The surface this nanobody covers on its target, an IS630 transposase-related protein from Akkermansia, is almost entirely helical. It runs along the long C-terminal helix, where hydrophobic side chains lie among charged ones, and extends to the neighbouring N-terminal region. All structures and binding effects described here are computed, and however plausible they seem, none has been measured.

The target sequence is: MTPQEFIDYLAETHNIKPSQAILKAAELLAVTKWLVYRWLNGEKNPHPGKLKHMQKIIECDALEKRVKELEEKLNQQ

The starting nanobody sequence is: QVQLQESGGGLVQAGGSLRLSCAASGSTDSILQMGWYRQAPGKQREFVAISLLGLLLYAGSVKGRFTISRDNAKNTVYLQMNSLEPEDTAVYYCNVLRMARDYWGQGTQVTVSA

Co-folded model of the target and the binder:
Amino acid sequence: MTPQEFIDYLAETHNIKPSQAILKAAELLAVTKWLVYRWLNGEKNPHPGKLKHMQKIIECDALEKRVKELEEKLNQQ
Amino acid sequence: QVQLQESGGGLVQAGGSLRLSCAASGSTDSILQMGWYRQAPGKQREFVAISLLGLLLYAGSVKGRFTISRDNAKNTVYLQMNSLEPEDTAVYYCNVLRMARDYWGQGTQVTVSA
């Protein structure tokens, strides 16, 4: 997973512009927006722990949606 | 990017067994779900058996007859299908959920004759 992929995910999921997705990423990861910009322009690579955190945010969102879908199908039975 | 290849389908008599395989390749880190869905002619695609974070879930119509398993070393998921019935006839699709995206194989036909 790359920082650009994470920004694209946030922009799509929240239906917001890339600049707003960068602010949201900074908030979620507890970093400054300036550090996020450095990751995106290649000046600095994220620590592996920050990459893992990005992955976990996406995984938690996906799990929540899938569990709701499955609960609905099981309740129909 | 995840690429899926199913195999193991075919024609079998009612009461018979088949074993489906699906090999995942490409970006296989952070896979949340692996499993099997099916689609019969004129019907919507339905889940059959999935492994979601290691929890095994089965559709009611296949519970007790079908078993899902994984070989993590090969990134492969299997579906053991026993006591097959004509109503199990469908195209079976391998599925992977990774990074909030569902990936699908091209499907393998399973036909159960009376």
């Amino acid at each position: 997973m790359t920082p650009q992929e994470f920004i694209d995910y946030l922009a799509e999921t929240h239906n917001i512009k890339p600049s707003q997705a960068i602010l949201k990423a900074a908030e979620l990861l507890a970093v400054t927006k300036w550090l996020v910009y450095r990751w995106l322009n290649g000046e600095k690579n994220p620590h592996p722990g920050k990459l893992k955190h990005m992955q976990k945010i996406i995984e938690c969102d996906a799990l929540e949606k899938r569990v709701k879908e499955l609960e609905e199908k099981l309740n129909q039975q | 990017q995840v690429q899926l290849q199913e195999s193991g389908g075919g024609l079998v008599q009612a009461g018979g067994s088949l074993r489906l395989s699906c090999a995942a390749s490409g970006s296989t880190d952070s896979i949340l779900q692996m499993g099997w869905y099916r689609q019969a002619p004129g019907k919507q695609r339905e889940f059959v058996a999935i492994s979601l974070l290691g929890l095994l879930l089965y559709a009611g119509s296949v519970k007790g007859r079908f078993t899902i398993s994984r070989d993590n070393a090969k990134n492969t998921v299997y579906l053991q299908m026993n006591s097959l019935e004509p109503e199990d006839t469908a195209v079976y699709y391998c599925n992977v959920l990774r990074m909030a995206r569902d990936y699908w194989g091209q499907g393998t036909q399973v036909t159960v004759s009376a």

Residues are numbered sequentially along each chain, not by an antibody scheme. In the starting model, the binder's Ser30 in CDR1 hydrogen-bonds to target Glu59. From CDR2, Ile50, Leu52 and Leu53 together cover target Leu63, Arg66 and Leu70, while Met99 in CDR3 lies against target Met1, Gln55 and Ile58. The binder's Gln33, Leu97 and Asp102 also converge on Arg66. Each mutant is made from, and compared with, the best design so far, called the reference.

The first mutant carries p.Ala100Trp in CDR3, where alanine only grazes target Tyr9, Ile58 and Ala62. The replacement is predicted to improve binding, and this mutant becomes the reference. Tryptophan rests against target Asp8, Tyr9, Glu12 and Ile58 and hydrogen-bonds to Glu12. The binder's Arg101 gains a salt bridge to the same glutamate, although its Met99 loses contact with target Gln55. The large indole probably helps by spanning two helices that a methyl group can scarcely reach.

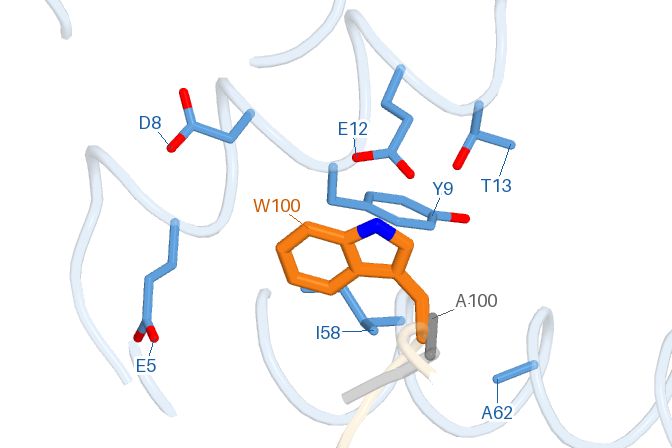
The p.Ala100Trp site is shown with the old side chain in gray, the new one in orange and target residues, including Asp8, Tyr9, Glu12 and Ile58, in blue. Each close-up shows one of several predicted models, with close polar atoms joined by dashes; the discussion ignores those that don't recur across predictions.

In CDR1, p.Gln33Tyr replaces a glutamine that both lies against target Arg66 and hydrogen-bonds to it. Predicted affinity falls sharply. Tyrosine makes both kinds of contact too, but the binder's Leu52 no longer rests on Arg66. The rigid ring may disturb the close arrangement of side chains around this arginine.

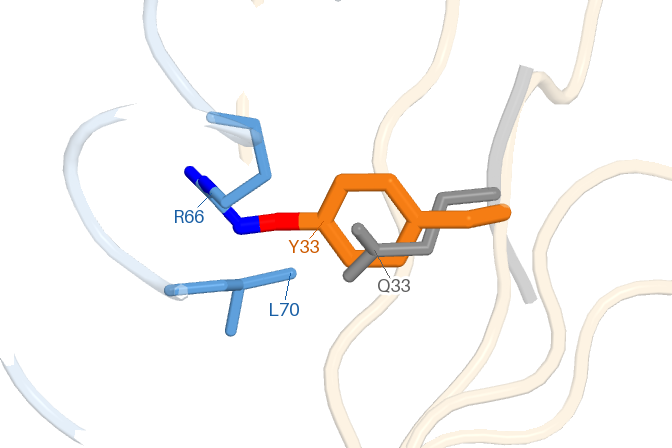
The replacement p.Gln33Tyr is shown beside target Arg66 and Leu70.

The replacement p.Leu52Ala shortens a CDR2 side chain that sits against target Leu63 and Arg66. It is predicted to impair binding severely. Alanine only brushes Leu63, and the hydrogen bonds from binder Ser30 to target Glu59 and from binder Gln33 to target Arg66 disappear. Leucine probably both buries hydrophobic surface and helps seat the neighbouring CDR1 on the helix.

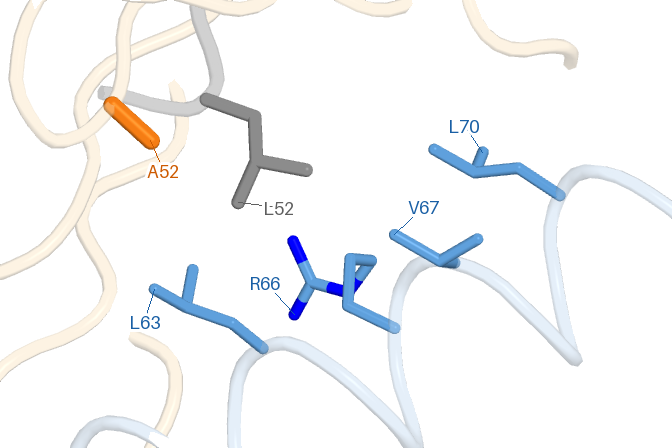
Target Leu63, Arg66, Val67 and Leu70 are drawn around p.Leu52Ala.

The double mutant p.Ser30Asn/p.Arg98Tyr alters two loops. In the reference, Ser30 hydrogen-bonds to target Gln55 and Glu59, and Arg98 in CDR3 forms a salt bridge with target Glu5. The result is a large fall in predicted affinity. Asparagine keeps only the bond to Gln55, tyrosine finds no lasting partner, and the binder's Leu52 and Leu97 both come away from target Arg66. Losing the charge pair is a plausible cause, but the effects of the two replacements cannot be separated.

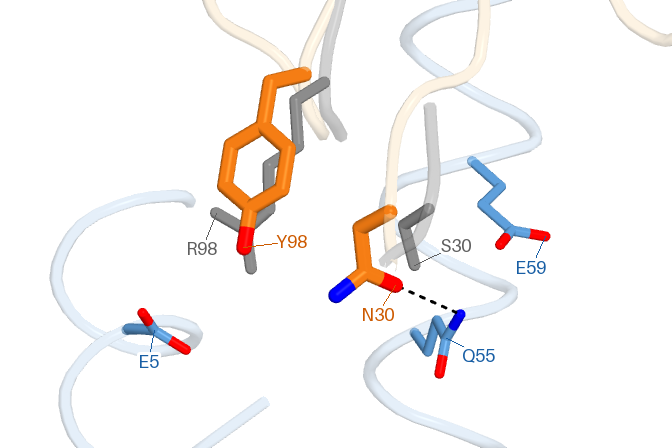
The pair p.Ser30Asn/p.Arg98Tyr appears with target Glu5, Gln55 and Glu59.

In p.Ser30Gly/p.Asp102Glu, the same serine changes together with the CDR3 aspartate that pairs with target Arg66. Predicted affinity falls steeply. Glycine makes no stable contact, glutamate retains the salt bridge, and the binder's framework residue Phe47 loses contact with target Leu74. Glycine may loosen CDR1, or the longer acid may shift the binder as it fits against Arg66; either or both could be responsible.

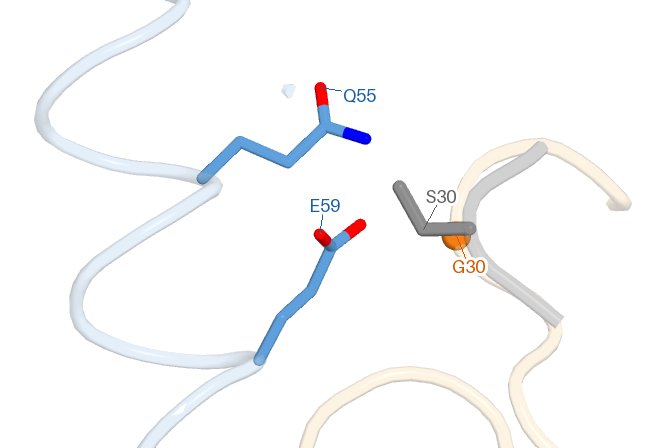
The p.Ser30Gly replacement is shown with target Gln55 and Glu59.

A single replacement, p.Ser30Tyr, puts an aromatic ring in place of the small side chain bonded to target Gln55 and Glu59. This is predicted to impair binding. Tyrosine hydrogen-bonds to the backbone of target Met1 and lies against Met1 and Gln55, but binder Leu52 and Leu97 lose their hold on target Arg66. Accommodating the ring at one site appears to cost more valuable packing at another.

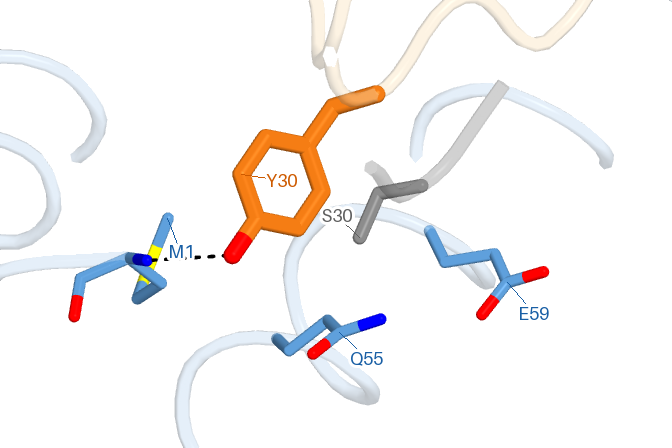
Target Met1, Gln55 and Glu59 are drawn beside p.Ser30Tyr.

Back in CDR3, p.Trp100Leu substitutes a smaller hydrophobic residue for the indole that contacts target Asp8, Tyr9, Glu12 and Ile58. Predicted affinity falls greatly. The mutant cannot be placed on the target with confidence, so its contacts offer no explanation, although leucine has neither the breadth of tryptophan nor its hydrogen-bond donor.

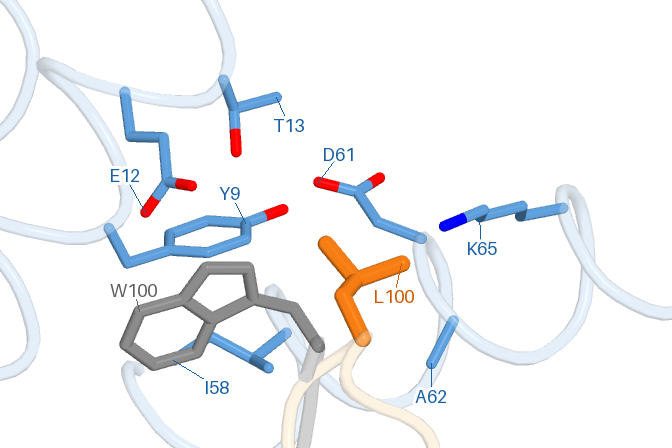
The p.Trp100Leu site is shown with target residues including Tyr9, Glu12, Ile58 and Ala62.

The mutant p.Ser30Glu/p.Arg101Leu changes the serine bonded to target Gln55 and Glu59 and the CDR3 arginine paired with target Glu12. Together the replacements are predicted to impair binding strongly. Glutamate forms a salt bridge with target Lys52 and both touches and hydrogen-bonds to Gln55, but it sits near the like charge of Glu59. Leucine makes no persistent contact, binder Met99 leaves target Ile58, and binder Trp100 loses its hydrogen bond to target Glu12. On this mutant alone, either repulsion at CDR1 or a less firmly anchored CDR3 could be the cause.

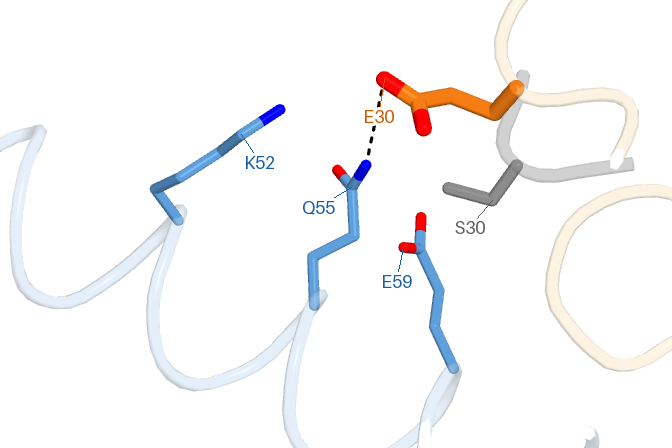
The p.Ser30Glu replacement appears with target Lys52, Gln55 and Glu59.

With p.Trp100Met, a flexible chain replaces the ring that reaches from target Ile58 to Asp8, Tyr9 and Glu12. Predicted affinity falls far below that of the reference. Methionine settles against target Tyr9, Asp61 and Ala62, giving up the other contacts and the hydrogen bond. Hydrophobicity alone seems insufficient here, and the flat shape and polar NH of the indole probably matter.

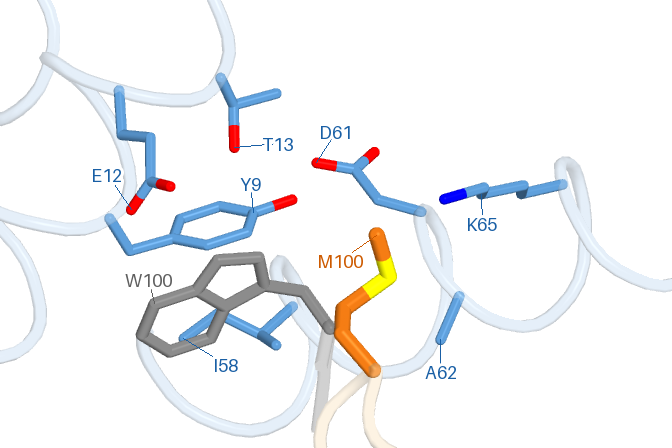
Target Tyr9, Glu12, Ile58, Asp61 and Ala62 are among the residues drawn around p.Trp100Met.

Next, p.Ser30Glu is made alone, again removing the hydroxyl that bonds to target Gln55 and Glu59. Predicted affinity is essentially unchanged, and the reference keeps its serine. Here glutamate only skims target Met1 and Gln55, so the serine's hydrogen bonds appear dispensable. The comparison also points to p.Arg101Leu as the main liability in the earlier pair, with the caution that glutamate sits differently in the two models.

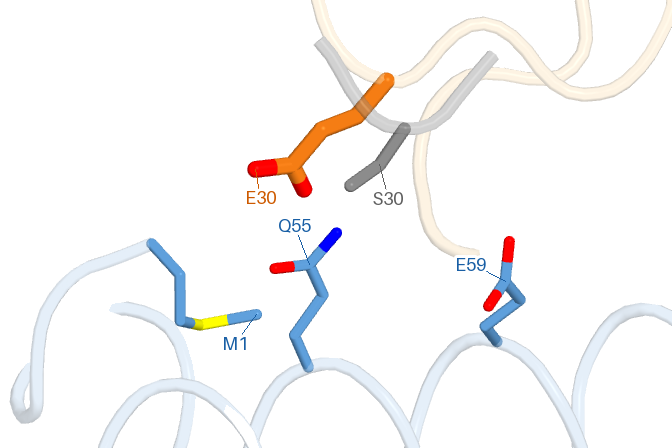
The p.Ser30Glu replacement is shown with target Met1, Gln55 and Glu59.

Two CDR2 positions change in p.Ile50Val/p.Ala59Trp. Isoleucine rests on target Leu70, whereas alanine hardly reaches target Gln77. Predicted affinity rises, and both replacements join Trp100 in the reference. The new tryptophan lies against target Lys73 and Gln77. Valine now makes only glancing contact with Leu70, but the binder's Leu57 gains contact with that residue. An indole laid along the long side chains at the target's C-terminal end is a plausible source of the gain, although neither replacement is tested alone.

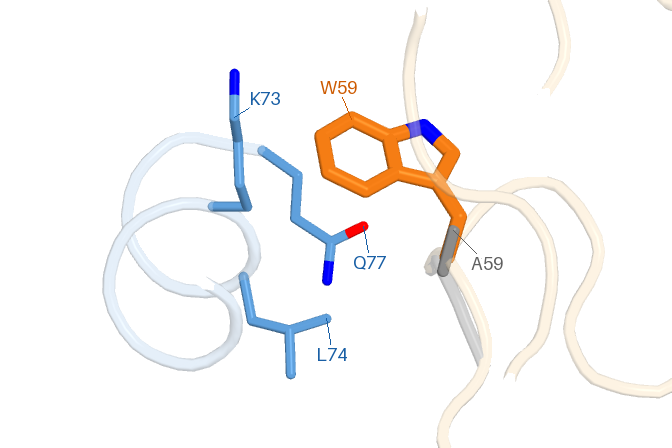
Target Lys73, Leu74 and Gln77 are drawn beside p.Ala59Trp.

The replacement p.Val50Phe enlarges the side chain that now just brushes target Leu70. It is predicted to impair binding markedly. Phenylalanine does lie against Leu70, but binder Leu57 loses that contact, and binder Gln33 and Leu52 no longer pack against target Arg66. Since both isoleucine and valine are accommodated, the ring is probably too bulky for the space.

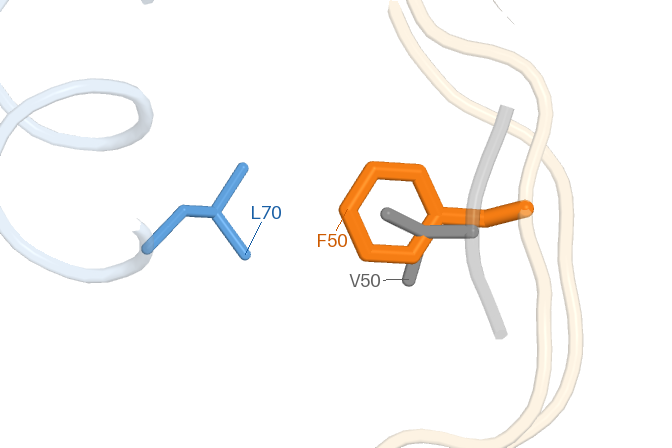
The p.Val50Phe site is shown with target Leu70.

At the base of CDR3, p.Asn95Arg replaces an asparagine in marginal contact with target Arg66. Predicted affinity falls. The new arginine forms a salt bridge with target Glu69, and binder Val50 gains packing against target Leu70, but the added positive charge lies close to Arg66. Repulsion at this heavily engaged residue probably outweighs the new contacts.

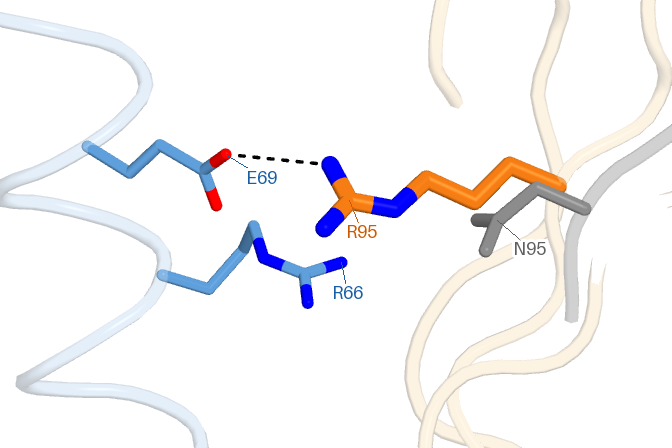
Target Arg66 and Glu69 are drawn with p.Asn95Arg.

The replacement p.Trp100Leu now recurs in the reference containing Val50 and Trp59, where Trp100 still contacts target Asp8, Tyr9, Glu12 and Ile58. It is predicted to impair binding. This time leucine can be placed, against target Tyr9, Ile58 and Ala62. Like methionine, it reaches the hydrophobic part of the site but misses Asp8 and Glu12, which supports the inference that tryptophan is favored for engaging both parts.

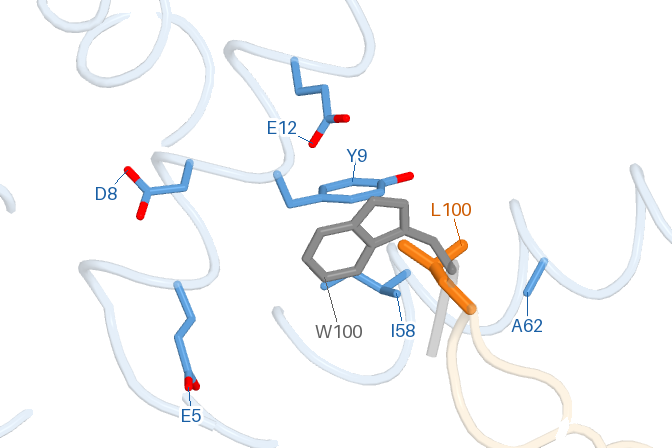
The p.Trp100Leu site appears with target Glu5, Asp8, Tyr9, Glu12, Ile58 and Ala62.

At the adjacent CDR3 position, p.Met99Leu exchanges the methionine lying against target Met1 and Ile58 for a branched residue of similar size. Predicted affinity rises substantially, and the mutant becomes the reference. Leucine touches the same residues, so the contacts do not explain the gain. It may fit more snugly or, having fewer rotatable bonds, give up less freedom on binding.

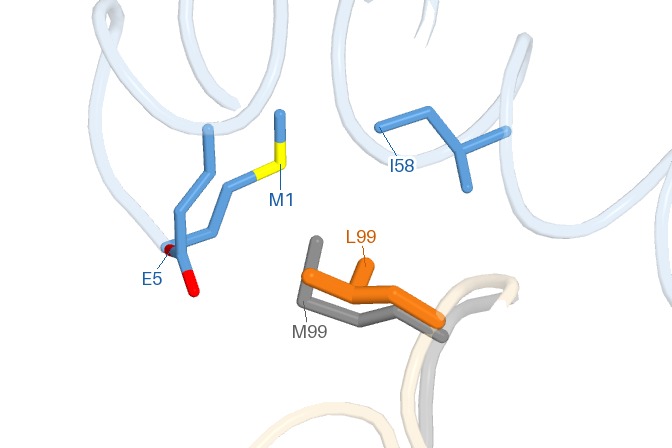
Target Met1, Glu5 and Ile58 are drawn around p.Met99Leu.

The mutant p.Arg101Gly removes the CDR3 side chain that forms a salt bridge with target Glu12. A large fall in predicted affinity follows. Glycine has no lasting contact with the target, binder Trp100 no longer packs against Glu12, and binder Asp29 loses a hydrogen bond to the backbone of target Met1. The missing charge is the likely cause, in keeping with the earlier leucine at this position, and glycine may also make the loop more mobile.

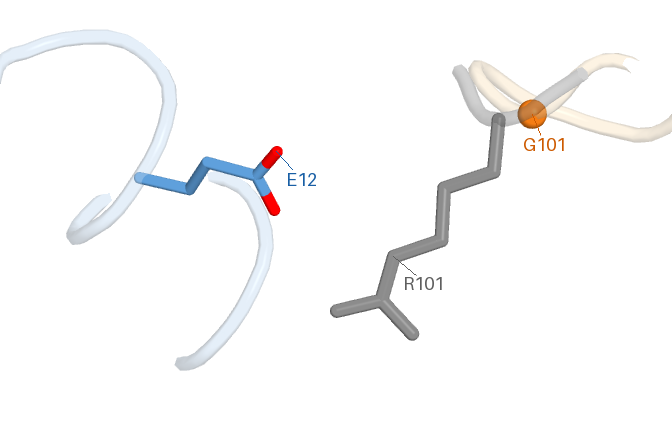
The p.Arg101Gly replacement is shown beside target Glu12.

In p.Arg101Lys, the arginine paired with target Glu12 gives way to another basic residue. Predicted affinity stays about level, and the reference retains arginine. Lysine preserves the salt bridge. Taken with leucine and glycine, it suggests that this position needs a positive charge on a long side chain, rather than the guanidinium group specifically.

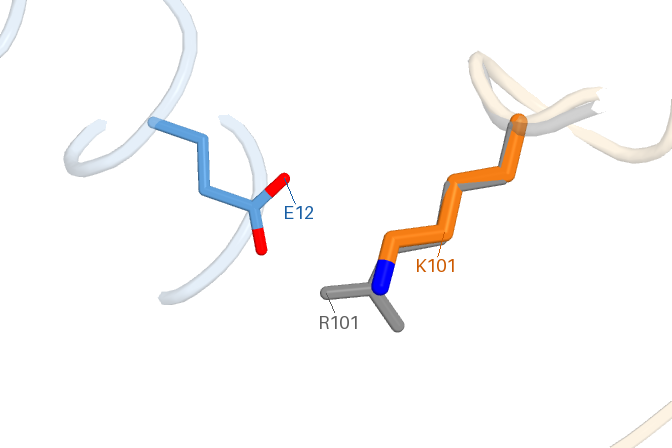
The p.Arg101Lys replacement is shown beside target Glu12.

The best design overall is therefore p.Ile50Val/p.Ala59Trp/p.Met99Leu/p.Ala100Trp. Its predicted affinity is far above that of the starting nanobody, and its interface is modelled with confidence.

Its sequence is: QVQLQESGGGLVQAGGSLRLSCAASGSTDSILQMGWYRQAPGKQREFVAVSLLGLLLYWGSVKGRFTISRDNAKNTVYLQMNSLEPEDTAVYYCNVLRLWRDYWGQGTQVTVSA

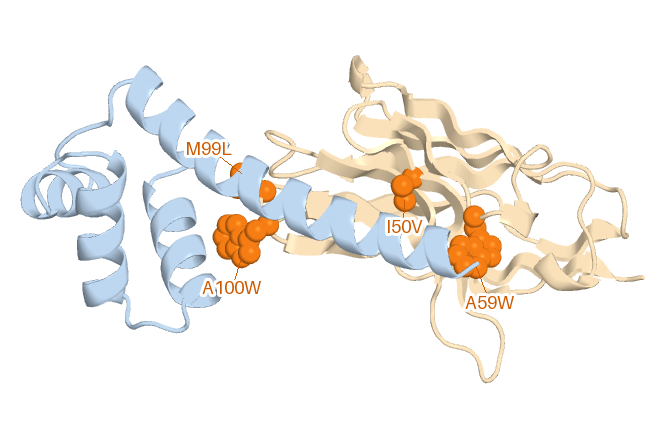
The whole final complex is shown with the target in pale blue, the binder in pale orange and the side chains that differ from the start as orange spheres.

Against this target, the predictions favor a binder whose CDR3 engages both helices. That means leucine at position 99 against target Met1 and Ile58, tryptophan at 100 reaching from target Ile58 to Tyr9 and its acidic neighbours, and arginine or lysine at 101 opposite target Glu12. Binder Arg98, paired with target Glu5, is probably worth keeping too. Along the C-terminal helix, they favor preserving the binder's Gln33, Leu52, Leu97 and Asp102 around target Arg66, and combining valine at 50 with tryptophan at 59, where the binder covers target Leu70, Lys73 and Gln77. Binder position 30 accepts serine or glutamate.

The predictions disfavor aromatic rings at binder positions 30, 33 and 50, smaller side chains at 52 and 100, loss of the charge at 101, and a positive charge at 95 beside target Arg66. In these models, a new contact does not repay the loss of packing around that arginine.